# Fitting a nanobody to a barstar domain-containing protein

The starting design is a nanobody that sits against a barstar (barnase inhibitor) domain-containing protein, using all three CDR loops and a little of its framework. Every structure and every verdict on binding here comes from computation, with no experiment behind it.

Target: MTGLTRWPGRYTDRHGTEEIVFETDGRELIRTTIRGVAFEGDMMDDLGALGGEPPELPFSFFDGGLCSCLLEWEVPLPVDVAGDGVRPGVLHCALRMGDPAGPGRGPDAQTLSAALRLDGHEYHVVDGPGDLEHALHALQRELPRAARLRACVACAWSDYHPAGSPMMAGLACFRDAKDLYRRVDGKHGPHGIFAVWHAQTELVQETWLCEEFEHRTSDHGYRGPFPYRGSL

Starting nanobody: EVQLQASGGGLVQPGGSLRLSCAASGITKRRTVMSWYRQAPGKQREVVATISRRSNTDYQDSVEGRFTISRDMAKNTVYLQMNSLKPEDTAVYFCNALDLHNIDKEYWGQGTQVTVSS

This is the structural model for those sequences.
């Protein structure tokens, strides 16, 4: 296991704003400390307090996960630029989670904004779909045609579980089962993602990157092409 | 320790309805998805419906519009409402819990028989 990576971040709720640091292994672990309380989870929109919900501090929770707040973080996101090689990008994400909607009902809203800084320019997705997968698809469309995101979300060998929540989490890598994975054509049936889910090598975050990266150029798998063709 | 207790099966006529229940305990990961699978005699076990802890749902095509998966978060119980039942729905139904981040942490309940016949 590699050591933890640190992301600068920010926490905001009705009681104020705090600069924080997220620690992550690029896979299944996200940690931070907010107002002296340790939080941990396996995706950004489901962080829980390690010592239980502190009654004297004004956090809001739904099903043990932090809500009623704005979480911001910055993460490296390299970009392949045709004729210019790999350029360093920095992705800024802002996740707004709303209030619990009532007994047993989750937060009333979840929105995600993203901005990529690349070569002195900024490319924005503001108040887009409420998950990182859709935000990164939209971002790829805002980039120049010569520029392609270089991360696991854009990889030929990665896919999501249909019930998953793509928020810095849950992207399965099938690099050790490429023949099986390239035959996947949807959700269900003998060639569906449910049938092959256990053949994954590991789960990674959307912005992860490994040495076996290949750009996704076809519409195979459950999730189809990157970016989506003609999507909203 | 994760334990899953499925119940609610039975014999019903075509066009009838049944409601399956899966009481779950010991689930600590928020990323755990709950599913109903079924297995007809001589067939492979297949996923029927899936629900995340945040209530995102997914259905097999053959049951969409007829079956509804839901959960009671206070009781830690997952339900499968099965309407407009057909003979081809006859199977043993299993409750499943899967930690999406660790495939070695998949748990199965005991099956409950659903039989659709006149």
């Amino acid at each position: 296991m590699t050591g933890l990576t640190r992301w600068p971040g920010r926490y905001t709720d009705r009681h104020g704003t705090e600069e924080i640091v997220f620690e992550t292994d690029g896979r299944e672990l996200i940690r931070t400390t907010i107002r002296g309380v340790a939080f941990e989870g396996d995706m950004m929109d489901d962080l829980g307090a390690l010592g239980g919900e502190p009654p004297e501090l004004p956090f809001s929770f739904f099903d043990g996960g932090l809500c009623s707040c704005l979480l911001e973080w910055e993460v490296p996101l390299p970009v392949d630029v045709a004729g210019d090689g790999v350029r360093p990008g920095v992705l800024h994400c802002a996740l707004r989670m709303g209030d619990p909607a009532g007994p047993g009902r989750g937060p009333d809203a979840q929105t995600l904004s993203a901005a990529l800084r690349l070569d002195g320019h900024e490319y924005h997705v503001v108040d887009g779909p409420g998950d990182l997968e859709h935000a990164l698809h939209a971002l790829q469309r805002e980039l120049p045609r010569a520029a392609r995101l270089r991360a696991c979300v854009a990889c030929a060998w990665s896919d999501y579980h249909p019930a998953g929540s793509p928020m810095m989490a849950g992207l399965a890598c099938f690099r050790d089962a490429k023949d099986l994975y390239r035959r996947v054509d949807g959700k269900h049936g003998p060639h569906g993602i449910f049938a092959v889910w256990h053949a994954q090598t590991e789960l990674v975050q959307e912005t992860w990157l490994c040495e076996e990266f290949e750009h996704r150029t076809s519409d195979h798998g459950y999730r189809g092409p990157f970016p989506y063709r003609g999507s909203l | 320790e994760v334990q899953l207790q499925a119940s609610g099966g039975g014999l019903v006529q075509p066009g009838g309805s049944l409601r399956l229940s899966c009481a779950a305990s010991g689930i600590t990961k928020r990323r755990t998805v709950m599913s109903w699978y079924r297995q007809a005699p001589g067939k492979q076990r297949e996923v029927v419906a899936t629900i995340s802890r945040r209530s995102n749902t997914d259905y097999q095509d053959s049951v969409e519009g007829r079956f509804t998966i839901s959960r009671d978060m206070a009781k830690n119980t997952v339900y499968l409402q099965m309407n407009s039942l057909k003979p081809e729905d006859t199977a043993v139904y299993f409750c499943n819990a899967l930690d999406l981040h660790n495939i070695d942490k998949e748990y199965w309940g005991q099956g409950t028989q659903v039989t659709v016949s006149s």

Residues are numbered sequentially along each chain, without an antibody numbering scheme. Arginines in CDR1 and CDR2 face acidic target loops carrying Asp42, Asp45, Asp46 and Asp63, while the binder's Asp58 pairs with target Lys187. CDR3 and framework Val47 meet a helical stretch of the target that presents Phe194, Trp197 and His198. Each mutant is made from the best design so far, called the parent, and compared with it.

## CDR3 and its neighbours on the target

The binder's His101 rests against target Glu28, Asp42, Ala169 and Leu203. What comes of swapping histidine 101 to arginine?

The prediction is essentially unchanged, so the parent stays. Arg101 forms a salt bridge with target Asp42 and keeps Glu28 and Leu203, but loses Ala169. The gain and loss may offset each other.

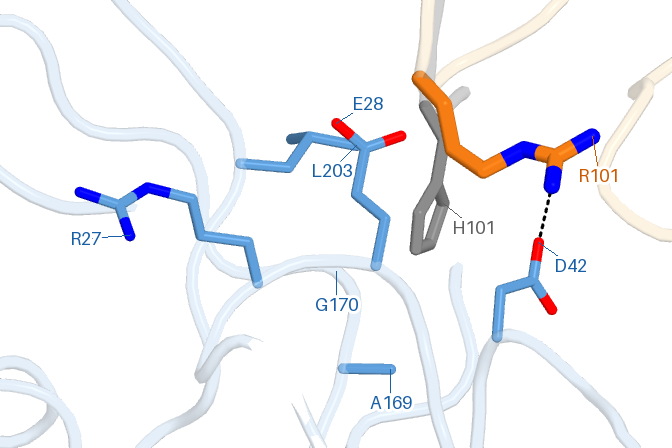
Histidine 101 to arginine, with the old side chain gray, the new one orange, and target residues including Glu28, Asp42 and Leu203 blue. Only one of the repeated predictions is pictured each time, with dashes for its possible hydrogen bonds; only those that persist from model to model count as bonds in the text.

Next door, the binder's Leu100 lies against the rings of target His161 and Trp197. How does leucine 100 to arginine fare?

The modelled interface deteriorates. The mutant cannot be placed reliably, so its contacts are unknown, but a charged group is probably a poor substitute for leucine's nonpolar packing.

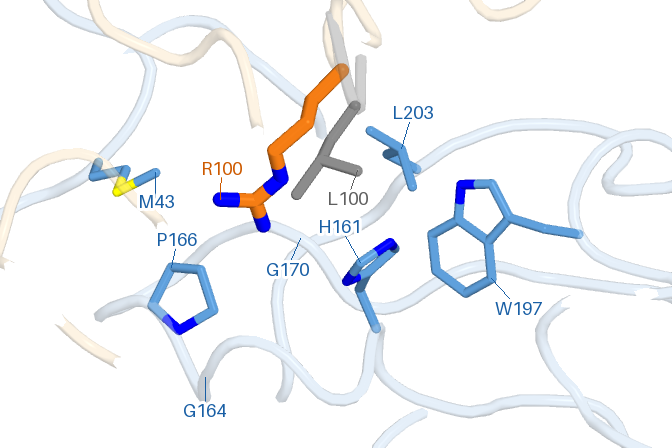
Leucine 100 to arginine, near target His161, Trp197 and Leu203.

## The acidic loops and the Trp197 patch

In CDR1, Arg30 forms a salt bridge with target Asp46, touches Gly64, and hydrogen bonds to the backbone of Asp63 and Gly64. What does arginine 30 to serine do?

Predicted binding holds level, and the swap is not kept. Ser30 hydrogen bonds to target Asp46, and the binder's Arg54 gains a hydrogen bond to target Gln110. Together these may cover for the missing salt bridge.

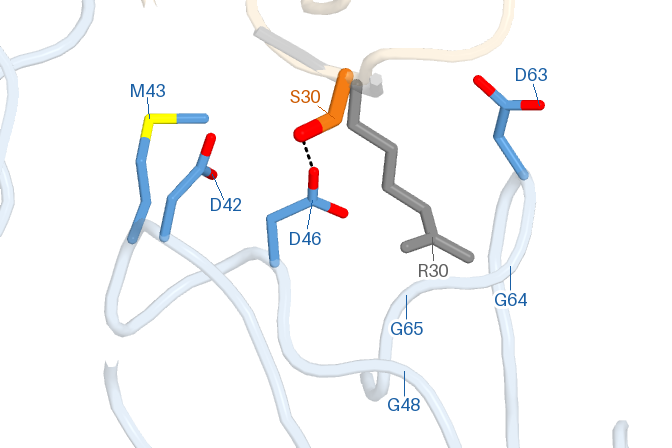
Arginine 30 to serine, beside target Asp46, Asp63 and Gly64.

Lys29, also in CDR1, only grazes target Asp42. What is the effect of lysine 29 to glutamine?

This swap is predicted to weaken binding, and no dependable placement emerges. So faint a contact does not explain the result, though losing a positive charge near an acidic surface might contribute.

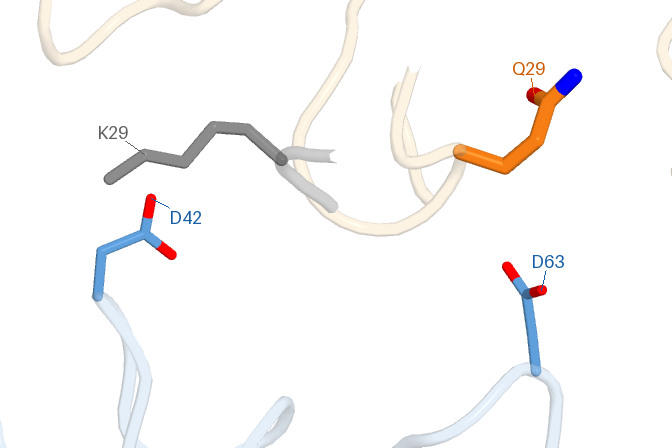
Lysine 29 to glutamine, with the mutant laid onto the parent's pose near target Asp42 and Asp63.

Arg54 in CDR2 makes a salt bridge with target Asp45. Where does arginine 54 to lysine leave the design?

It lands about even in silico, and the parent is retained. Lys54 makes the same bridge, while the binder's Arg30 loses its packing against target Gly64. Either positive side chain seems adequate here.

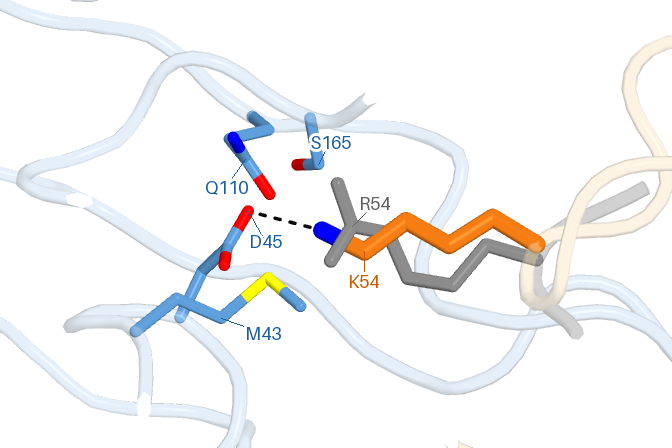
Arginine 54 to lysine, near target Asp45 and Gln110.

Back in CDR3, Leu100 still leans on target His161 and Trp197. What follows from leucine 100 to glutamine, which is polar but uncharged?

The mutant underperforms in silico and has no trustworthy bound position. Since both arginine and glutamine fall short, the likely cause is the loss of a hydrophobic side chain against those rings.

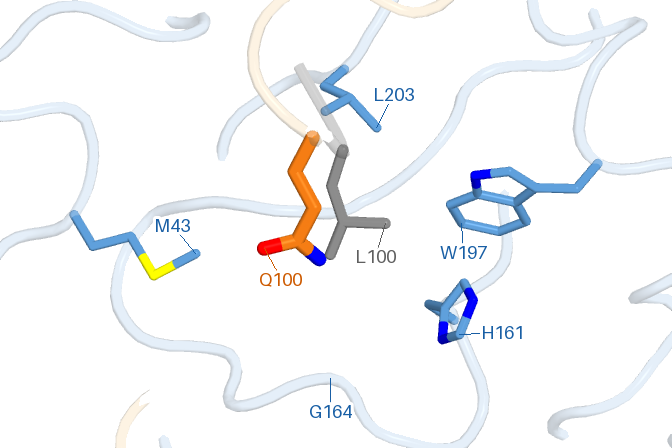
Leucine 100 to glutamine, with target His161 and Trp197 nearby.

Arg31 in CDR1 lies along target Asp42 and Met43. How does the interface respond to arginine 31 to glutamine?

The computed result scarcely moves, so arginine stays. Gln31 keeps the contact with target Met43 and gives up Asp42, which suggests that the latter contact adds little in this parent.

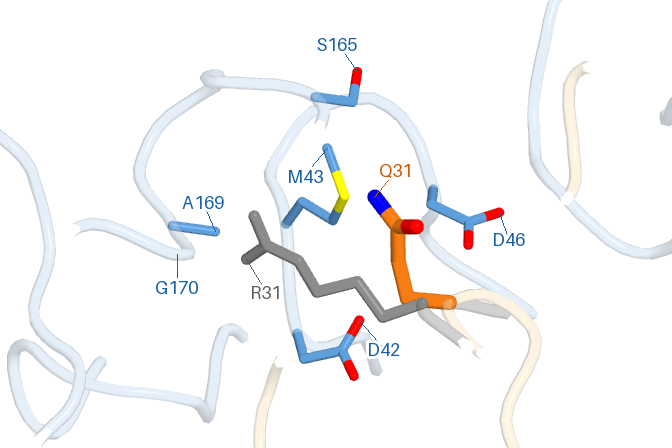
Arginine 31 to glutamine, next to target Asp42 and Met43.

## CDR3 at the target helix

The binder's Ile103 touches target His198. What happens on swapping isoleucine 103 to proline?

The modelled interface improves, and this mutant becomes the parent. Pro103 reaches target Gln200 as well as His198. Elsewhere, the binder's Thr50 meets target Phe194 and its Arg54 gains a salt bridge to target Asp46, while its Arg30 loses packing against target Asp46 and Gly64. Proline restricts the backbone, so it may hold CDR3 in a shape that seats the whole nanobody better.

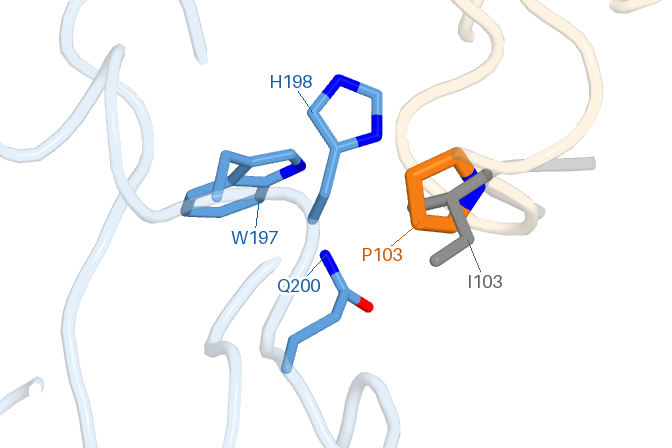
Isoleucine 103 to proline, beside target Trp197, His198 and Gln200.

## CDR2 and the loops it faces

The binder's Asn56 contacts target Ala163 and hydrogen bonds to the backbone of Gly164. How does asparagine 56 to isoleucine compare?

It comes out ahead in the prediction and is carried forward with Pro103. Ile56 gives up the hydrogen bond and lies against target Ala163 and Ser165. The binder's Ser52 and Arg54 also pick up target Ala163 and Pro107, respectively. Nonpolar packing on this loop of small residues appears to be worth more than the polar link.

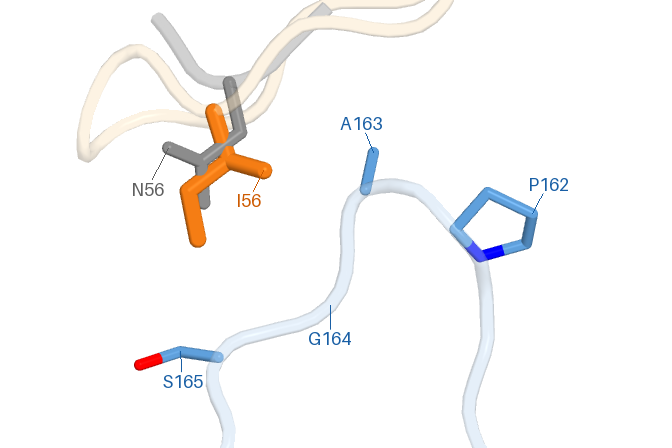
Asparagine 56 to isoleucine, along target Pro162, Ala163, Gly164 and Ser165.

Thr50 of CDR2 now sits against target Ala163 and Phe194. What does threonine 50 to proline bring?

The swap is predicted to diminish binding. Pro50 keeps both partners, but contacts shift elsewhere. The salt bridge to target Asp46 passes from the binder's Arg54 to Arg53, binder Val33 gains target Ala163, and binder Val47 loses target His188. These exchanges offer no clear explanation, though proline, lacking a backbone NH, may disturb the strand expected here.

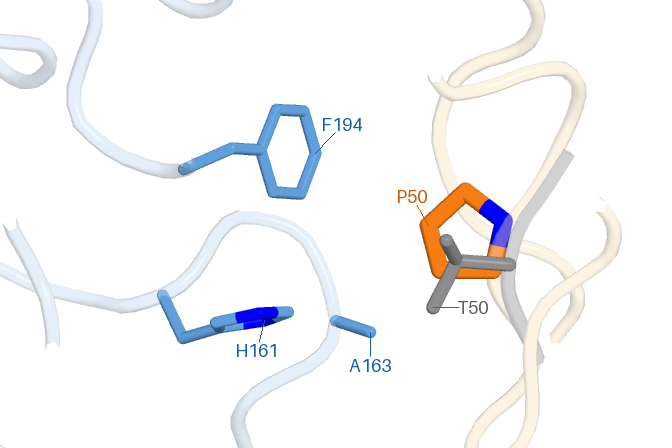
Threonine 50 to proline, near target His161, Ala163 and Phe194.

In the current parent, the binder's Tyr59 merely brushes target Lys187 and His188. What about tyrosine 59 to histidine?

The prediction is close to a tie, and the parent stands. His59 is just as peripheral, which probably accounts for that. The binder's Glu106 gains a hydrogen bond to target His198, while its Arg54 leaves target Pro107.

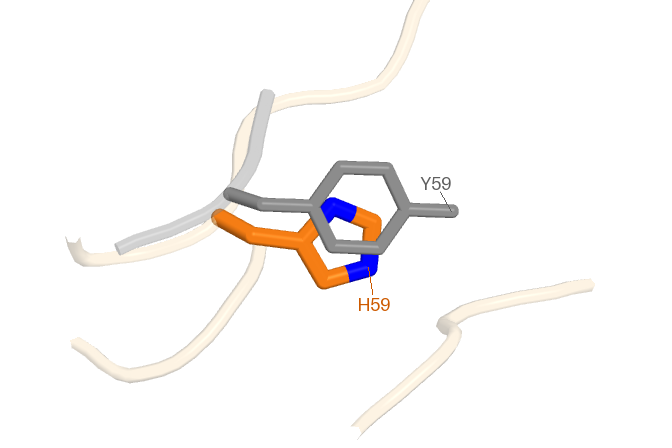
Tyrosine 59 to histidine, with no target residue close enough to be drawn.

## The target's Glu28 and Asp42

With Pro103 and Ile56 in place, the binder's His101 hydrogen bonds to target Glu28 and rests against it and Leu203. How does histidine 101 to arginine play out in this setting?

Here it is predicted to strengthen binding, and the mutant takes over as parent. Arg101 still touches target Glu28 and Leu203, and adds packing and a salt bridge with Asp42, plus a hydrogen bond to the Arg27 backbone. The binder's Arg31 gains target Leu203, while its Arg54 loses packing against target Asp46 and Pro107.

The same swap is neutral in the starting design, where histidine already touches target Asp42 and arginine makes no bond to target Arg27. The intervening swaps may have shifted the loop so that the longer side chain has more to offer.

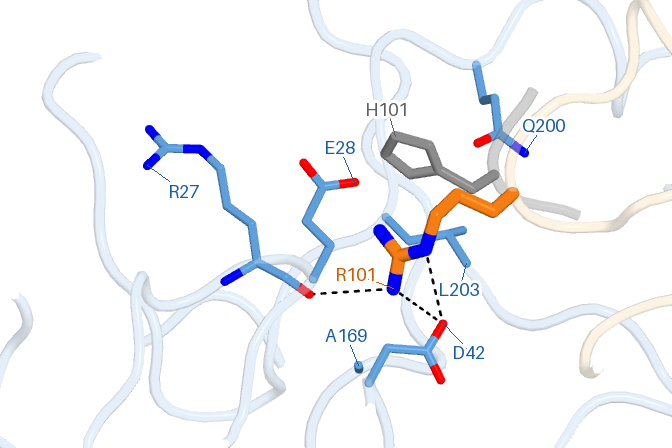
Histidine 101 to arginine, among target Arg27, Glu28, Asp42 and Leu203.

The binder's Arg101 now engages target Arg27, Glu28, Asp42 and Leu203. What results from arginine 101 to threonine?

The mutant comes out behind in the prediction. Thr101 retains target Glu28 and Leu203 but loses both the salt bridge and the backbone hydrogen bond, presumably because it is short and uncharged.

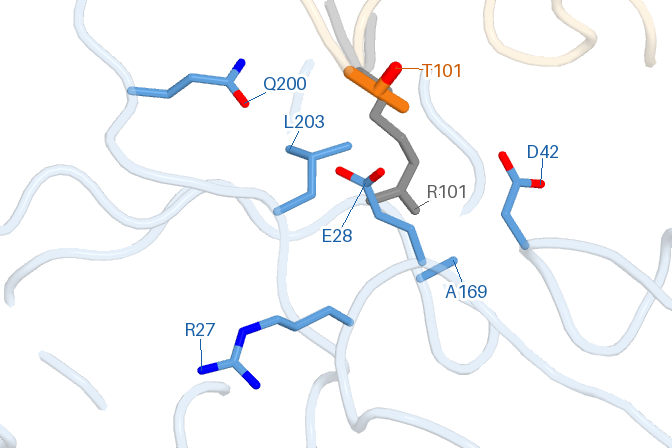
Arginine 101 to threonine, near target Arg27, Glu28, Asp42 and Leu203.

## The target loop around Ala163

Ile56 of CDR2 covers target Ala163 and Ser165. How does isoleucine 56 to tyrosine turn out?

It underperforms in silico, so isoleucine remains. Tyr56 keeps both contacts and adds hydrogen bonds to target Asp45 and Gln110, but the binder's Ser52 loses target Ala163. The larger ring may crowd its neighbour, and new hydrogen bonds can earn little when they only replace bonds to water.

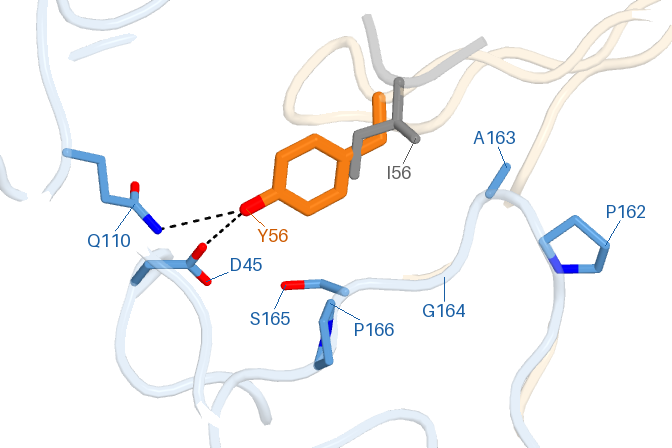
Isoleucine 56 to tyrosine, with target Asp45, Gln110, Ala163 and Ser165.

## The whole interface

The best design carries three swaps: isoleucine 103 to proline, asparagine 56 to isoleucine, and histidine 101 to arginine. It comes out far ahead of the start in the prediction, and its interface is modelled with confidence.

Final nanobody: EVQLQASGGGLVQPGGSLRLSCAASGITKRRTVMSWYRQAPGKQREVVATISRRSITDYQDSVEGRFTISRDMAKNTVYLQMNSLKPEDTAVYFCNALDLRNPDKEYWGQGTQVTVSS

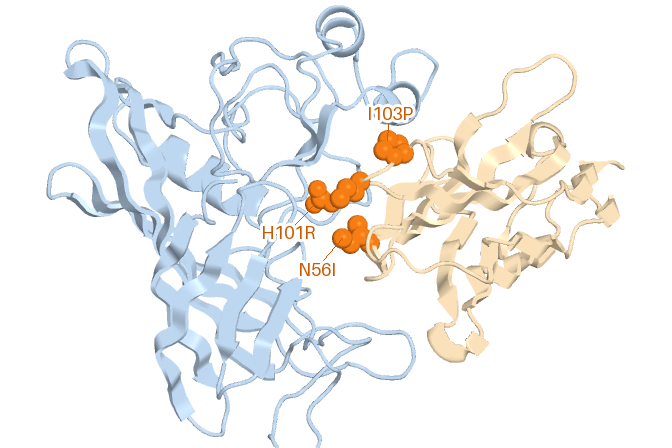
The final complex, with the target pale blue, the binder pale orange, and side chains that differ from the start as orange spheres.

In CDR3, the predictions favor hydrophobic leucine at 100 against target His161 and Trp197, and proline at 103 against target Trp197, His198 and Gln200. In CDR2 they favor a branched, nonpolar side chain at 56 on target Ala163 and Ser165. With those in place, they prefer a long, positive arginine at 101, reaching target Asp42 and the Arg27 backbone. The binder's Asp58 and Val47 hold contacts with target Lys187 and Phe194, though no mutant tests them.

The binder's arginines at 30, 31 and 54 face the acidic loops and look more forgiving, tolerating serine, glutamine and lysine respectively as single swaps in the starting design. Position 59 accepts histidine. The predictions argue against polar or charged replacements at 100, glutamine at 29, proline at 50, bulky tyrosine at 56 and short threonine at 101.